Interviewer: The target is an HsdM-like protein from Rhodobacterales: MSIEKTLFSAADKMRGAMDPGEYKHVALGLLFLRYVSAAFEAKRLEFAKDELIDLEDPEEYQAESVFWVPEKARWNGLAANAKAHDIGVQVDDAMREIEKANPTLQGNPPGFSGIRP

The starting binder is a 73-residue minibinder: MSDDDIDELMKIPELFFKAVDMKRNGEKLSKEVKDEVKKGHERFKEIFKSGGADKMLNILGKIMEVIYEALMQ

Folding the sequences together gives this model.
Amino acid sequence: MSIEKTLFSAADKMRGAMDPGEYKHVALGLLFLRYVSAAFEAKRLEFAKDELIDLEDPEEYQAESVFWVPEKARWNGLAANAKAHDIGVQVDDAMREIEKANPTLQGNPPGFSGIRP
Amino acid sequence: MSDDDIDELMKIPELFFKAVDMKRNGEKLSKEVKDEVKKGHERFKEIFKSGGADKMLNILGKIMEVIYEALMQ
């Protein structure tokens, strides 16, 4: 079973056990994690062709507008450890790890300059 | 919550992701694509506001704003 099918299947199994707002958040989180991880892995393959690039340097990815994905937040790792009953927690943790690792995601969102507390 | 709302939340980010791929490949975004991205951004913000102050949803909003600003440069 593909990693993508594993993670979305876990979220589907929880649909009946979750309130609709919670399910929505998990499904969106999985969609974003799929995209962010895919972009990261594609860039990592590109970087692997250049022996001078440190594949573990977050700044290399961020300099090319690709979010750094910490190991705990990577799609493959998430699928290997996720279970239906804790997929929501796993998604929350992954999103927080990505936020923490990427300066552009810290603080107020871009475009909200001004009076936000 | 309706299944239509969930379907819409899944489509809007994919529109943005597709537009990002176009720009990465050197393609200039047409006015039509930019208009669709703007419409999707407004709709996403509307749905996002109805989600309250959830921390995960806040992070998703930040990601979408970063992507949106990059697309509309």

Where do they meet?

Designer: Binder helices 1 and 3 cover a hydrophobic patch including target Leu28, Leu31, Phe32, Phe67 and Met95, bordered by charged residues and loops. Every structure and outcome here is a model's prediction, untested by experiment. Each design is compared with the template, the best so far.

Interviewer: Which way does K62E+E65G shift affinity?

Designer: Sharply downward, by prediction, with no reliable pose. Binder Lys62 pairs with target Glu99 and hydrogen-bonds to the Leu105 and Gly107 backbone. Glutamate would repel Glu99, while glycine gives up packing against target Phe112 and may weaken the helix.

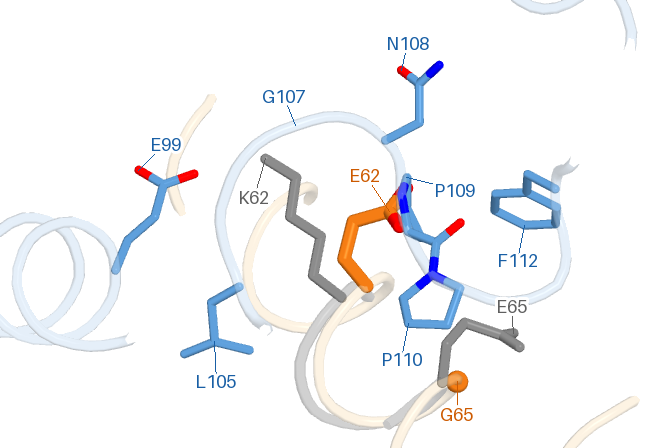
K62E+E65G overlaid on the template pose near Glu99 and Phe112, with old side chains gray, new ones orange and target residues blue. These views use one predicted model apiece and draw its polar contacts as dashes; the text goes by what most predictions agree on, which may be fewer bonds.

Interviewer: Should D54N+G61M+I63M keep, gain or lose binding?

Designer: It likely gains, and becomes the template. Binder Met61 reaches target Pro109 and Phe112, where glycine had no steady contact. Met63 keeps isoleucine's partners and adds target Met95 and Ile98, while loop position 54 still grazes target His25. Fuller hydrophobic packing plausibly helps.

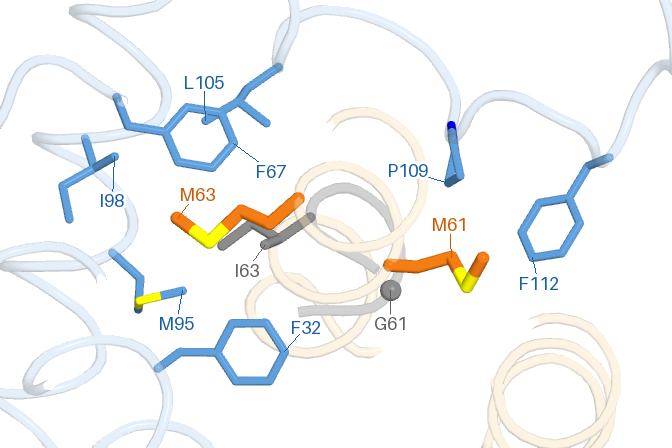
I63M and G61M with target Met95, Ile98, Pro109 and Phe112.

Interviewer: Is I59M+E69D the better binder?

Designer: No, predicted worse. Binder Met59 loses isoleucine's contact with target Arg96, and binder Phe17 leaves target Leu31. Neither residue at 69 engages steadily, so lost packing may be responsible.

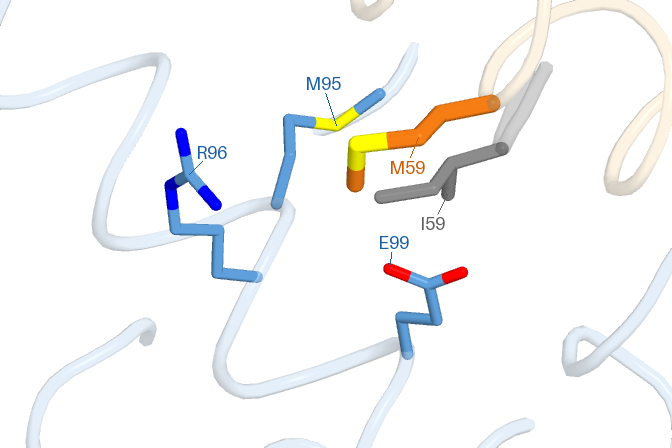
I59M with target Met95, Arg96 and Glu99.

Interviewer: Would you keep K62Q+V66I or drop it?

Designer: Drop it; predicted binding suffers badly, and no dependable pose emerges. Glutamine cannot form binder Lys62's salt bridge, and isoleucine may crowd valine's place against target Phe67 and Thr104.

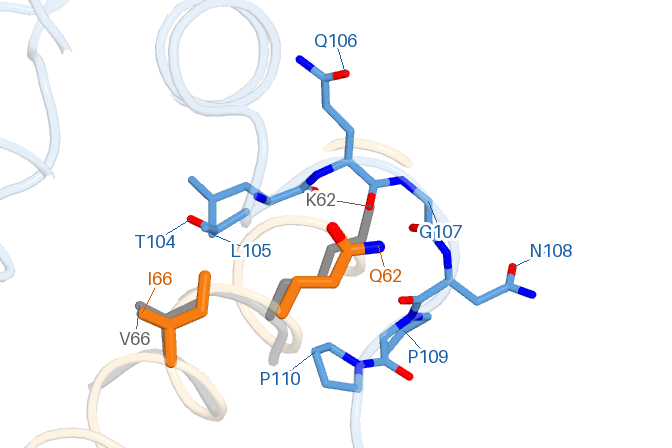
K62Q+V66I overlaid on the template pose near target Thr104 through Pro110.

Interviewer: Does V20H enhance binding?

Designer: Yes, it is predicted to, and this is the new template. In helix 1, valine only brushes target Tyr35. Histidine packs against it and hydrogen-bonds to both Tyr35 and the target's Ser65 backbone, so a polar ring seems to suit this edge.

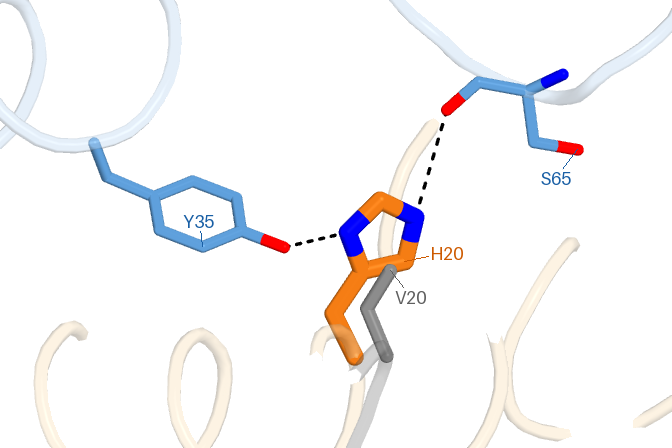
V20H with target Tyr35 and Ser65.

Interviewer: In which direction does N54L+I59Q move affinity?

Designer: Downward; it likely drops. Binder Leu54 settles against target His25 and Gln59 hydrogen-bonds to target Glu99, but position 59 again loses Arg96. Binder Lys62 and Met63 also lose contacts, which may outweigh the gains.

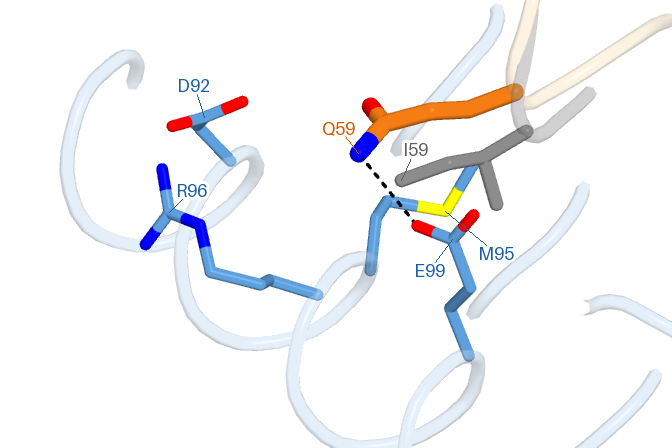
I59Q with target Met95, Arg96 and Glu99.

Interviewer: What is expected of I6L+K55D: keeping, gaining or losing binding?

Designer: Likely keeping it, so the template stays. Either residue at binder position 6 rests on target Lys24. Asp55 turns a like-charge approach to target Arg96 into a salt bridge, perhaps too exposed to matter.

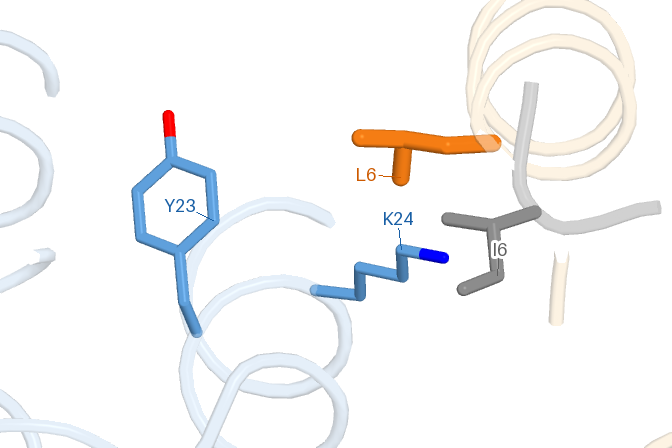
I6L with target Tyr23 and Lys24.

Interviewer: Does R24L+L60Q make a better binder?

Designer: Yes, predicted better, and it takes over as template. Binder Leu24 trades arginine's contacts with target Tyr35 and Ala39 for packing against target Val66. Gln60 touches target Leu28, Phe32 and Met95, as leucine did. These contacts don't clearly explain the gain.

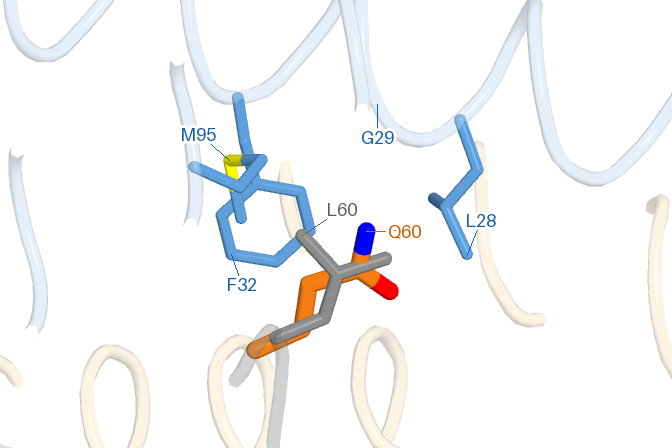
L60Q with target Leu28, Phe32 and Met95.

Interviewer: Keep or drop M56T+I67F?

Designer: Either way; predicted binding doesn't shift, and the template stands. Binder Thr56 hydrogen-bonds to target Asp92 but loses methionine's reach to Arg96, while the binder's new Phe67 adds target Tyr35. The changes may cancel.

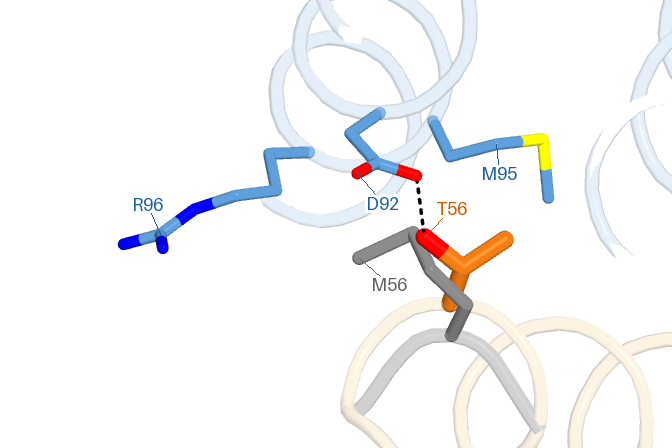
M56T with target Asp92, Met95 and Arg96.

Interviewer: Is binding enhanced by L9Y+P13D?

Designer: No, greatly diminished in the prediction, and the pose shifts. Both helix 1 replacements touch more of the target, but Asp13 puts a charge against target Leu31 and Phe32, where burial is probably costly. Tyrosine's bulk may also displace the helix.

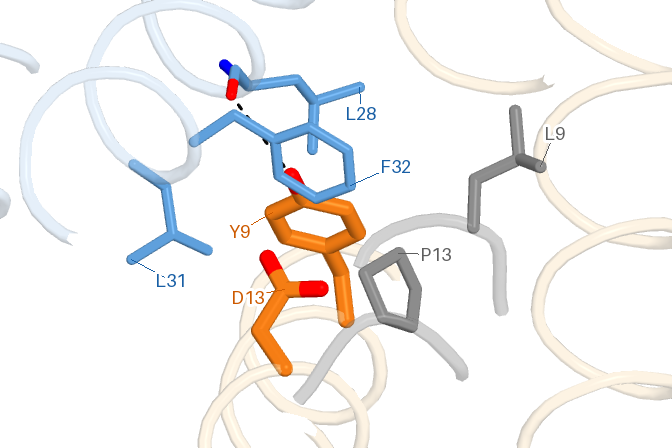
P13D and L9Y with target Leu28, Leu31 and Phe32.

Interviewer: Predict the direction for K55R+V66T+I67F.

Designer: Neither; affinity is likely unchanged, so none carries forward. Binder Arg55 gains a salt bridge to target Glu99 and position 67 again reaches target Tyr35, while Thr66 loses target Thr104.

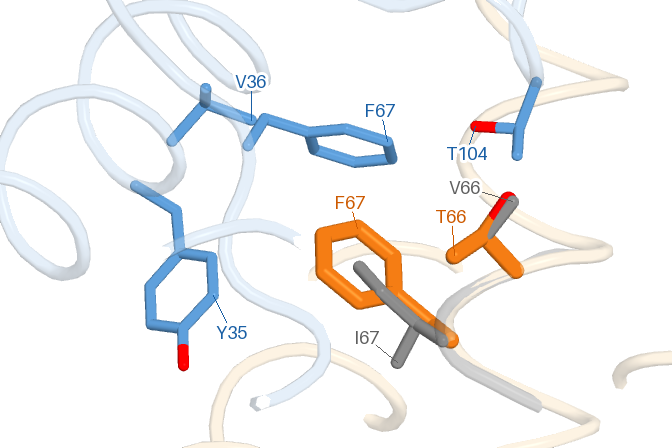
V66T and I67F with target Tyr35, Phe67 and Thr104.

Interviewer: Would F17T+M56F keep, gain or lose binding?

Designer: It likely loses heavily, with no credible pose. Threonine cannot cover target Leu31, Phe32 and Tyr35 as binder Phe17 does, and a rigid ring at 56 may fit poorly beside target Asp92 and Met95. Either could be responsible.

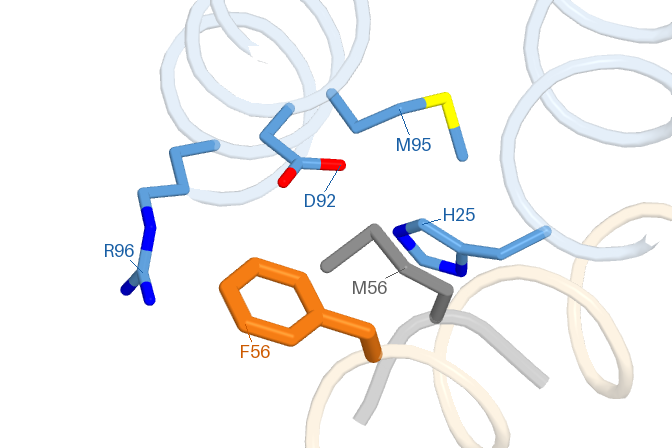
M56F with target Asp92, Met95 and Arg96.

Interviewer: Is K62R+M63A the better binder?

Designer: No, predicted worse. Binder Ala63 retains target Phe32 and Phe67 but loses Met95, Ile98 and Leu105, probably leaving a cavity. Arg62 loses lysine's hold on target Asn108 and Pro109.

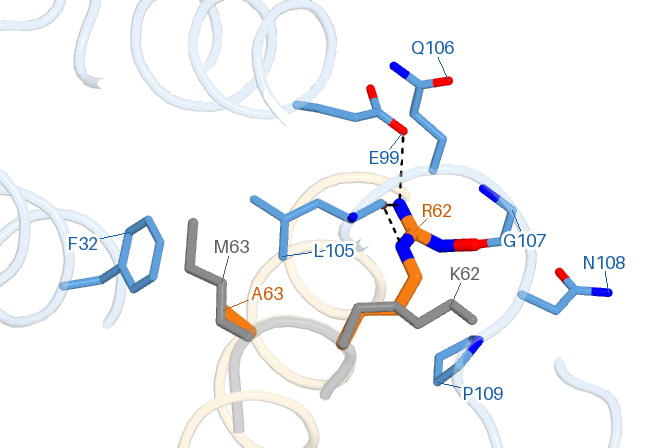
K62R+M63A with target Phe32, Leu105, Asn108 and Pro109.

Interviewer: Would you keep M63T+V66T+A70S?

Designer: Drop it; modelled binding suffers greatly. Binder Thr63 loses the same partners as alanine and brings a hydroxyl into hydrophobic surroundings. Thr66 loses target Thr104, and position 70 still just skims target Ser65. I suspect position 63, since V66T appeared in a comparable design.

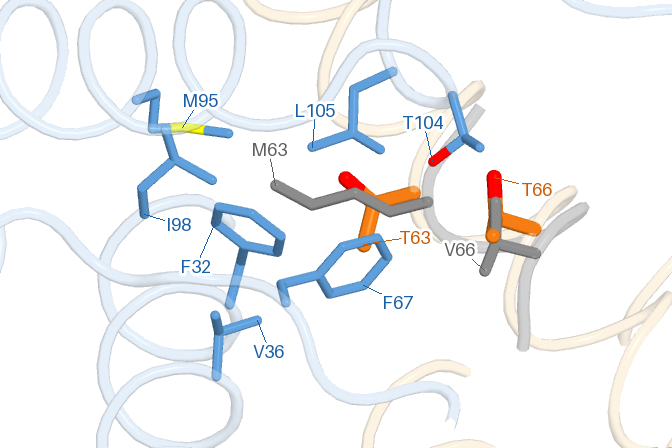
M63T and V66T with target Phe32, Phe67, Met95 and Thr104.

Interviewer: Does P13A+K55R enhance binding?

Designer: Yes, enhanced in the model, making it the template. Binder Ala13 keeps proline's contact with target Phe32 and may regularize helix 1, whose Ile6 now reaches target His25 and Leu28. Arg55 pairs with target Glu99 and packs against Arg96 and Pro117. K55R brought no net gain in its earlier combination, so credit is uncertain.

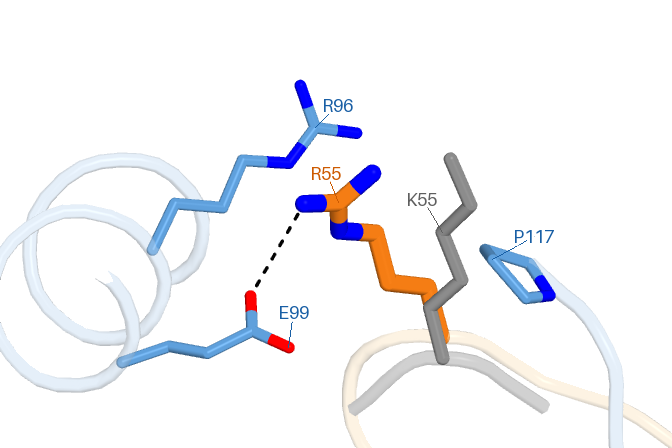
K55R with target Arg96, Glu99 and Pro117.

Interviewer: Which way does D3F+I6L+M63R shift affinity?

Designer: Steeply downward, by prediction, with no trustworthy pose. Binder Arg63 would bury a charge in methionine's hydrophobic pocket, the likeliest cause. However, Phe3 also removes an acid beside target Lys24; I6L seemed tolerated earlier.

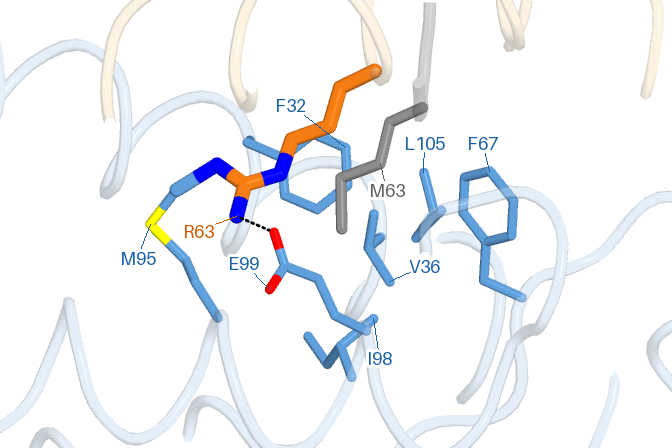
M63R with target Phe32, Phe67, Met95 and Ile98.

Interviewer: Should M10E+V66T keep, gain or lose binding?

Designer: It likely keeps it; the template stays. Binder Glu10 retains target Leu28 but loses Ala27 and Leu31, suggesting a forgiving edge position. Thr66 meets target Phe67 as valine does.

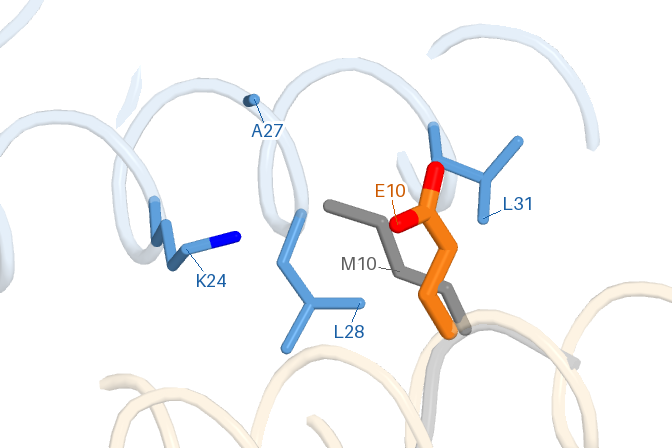
M10E with target Ala27, Leu28 and Leu31.

Interviewer: Is R55D+K62R the better binder?

Designer: No, predicted comparable, so it is not adopted. Binder Asp55 pairs with target Arg96 instead of Glu99. Arg62 gives up target Asn108 and Pro109 but hydrogen-bonds to the Thr104 and Gln106 backbone. Its tolerance here points toward M63A in the earlier loss.

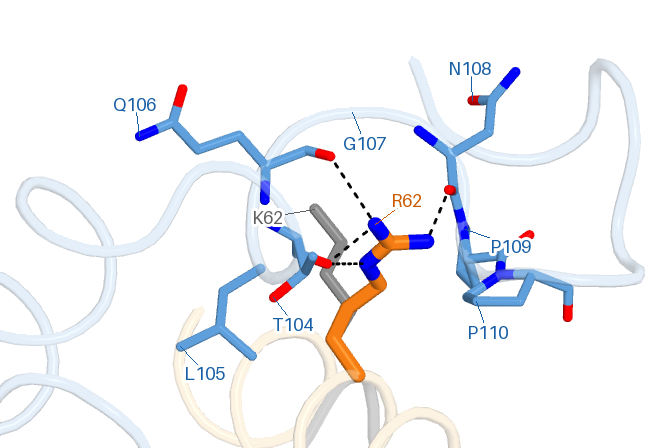
K62R with target Thr104, Leu105 and Gln106.

Interviewer: Keep or drop V66T?

Designer: Either way; predicted binding doesn't shift, and valine stays. Similarly shaped threonine preserves the contact with target Phe67, strengthening the suspicion that M63T drove the earlier large loss.

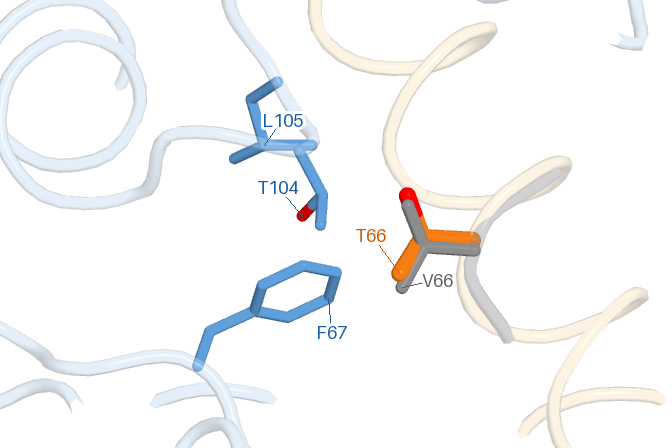
V66T with target Phe67, Thr104 and Leu105.

Interviewer: Which design is best overall?

Designer: The one carrying P13A+V20H+R24L+D54N+K55R+L60Q+G61M+I63M, predicted to bind far better than the start, with a confidently modelled interface: MSDDDIDELMKIAELFFKAHDMKLNGEKLSKEVKDEVKKGHERFKEIFKSGGANRMLNIQMKMMEVIYEALMQ

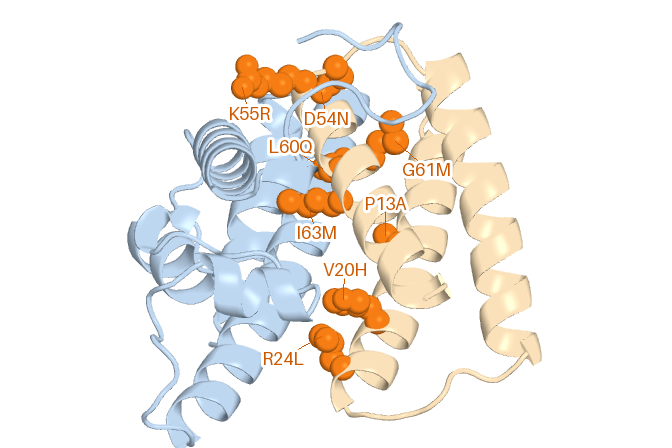
The final complex, target pale blue and binder pale orange, with side chains that differ from the start as orange spheres.

Interviewer: What does this target want from a binder?

Designer: The predictions favor a long hydrophobic side chain at binder position 63, filling the pocket of target Phe32, Phe67, Met95, Ile98 and Leu105. Ile59 and Met61 extend that packing, and position 62 appears to need a positive hydrogen-bond donor beside the target loop. On helix 1, they favor Phe17 over the hydrophobic patch, a small uncharged residue at 13, and histidine at 20 against target Tyr35, the only gain traced to a single replacement.

Binder position 55 seems to accept either charge, 10 tolerates glutamate, 60 glutamine and 66 threonine. Although the evidence comes from combined replacements, the predictions argue against shrinking or charging 63, removing the positive charge at 62, and pairing a smaller 17 with a bulkier 56 or a bulkier 9 with an acidic 13.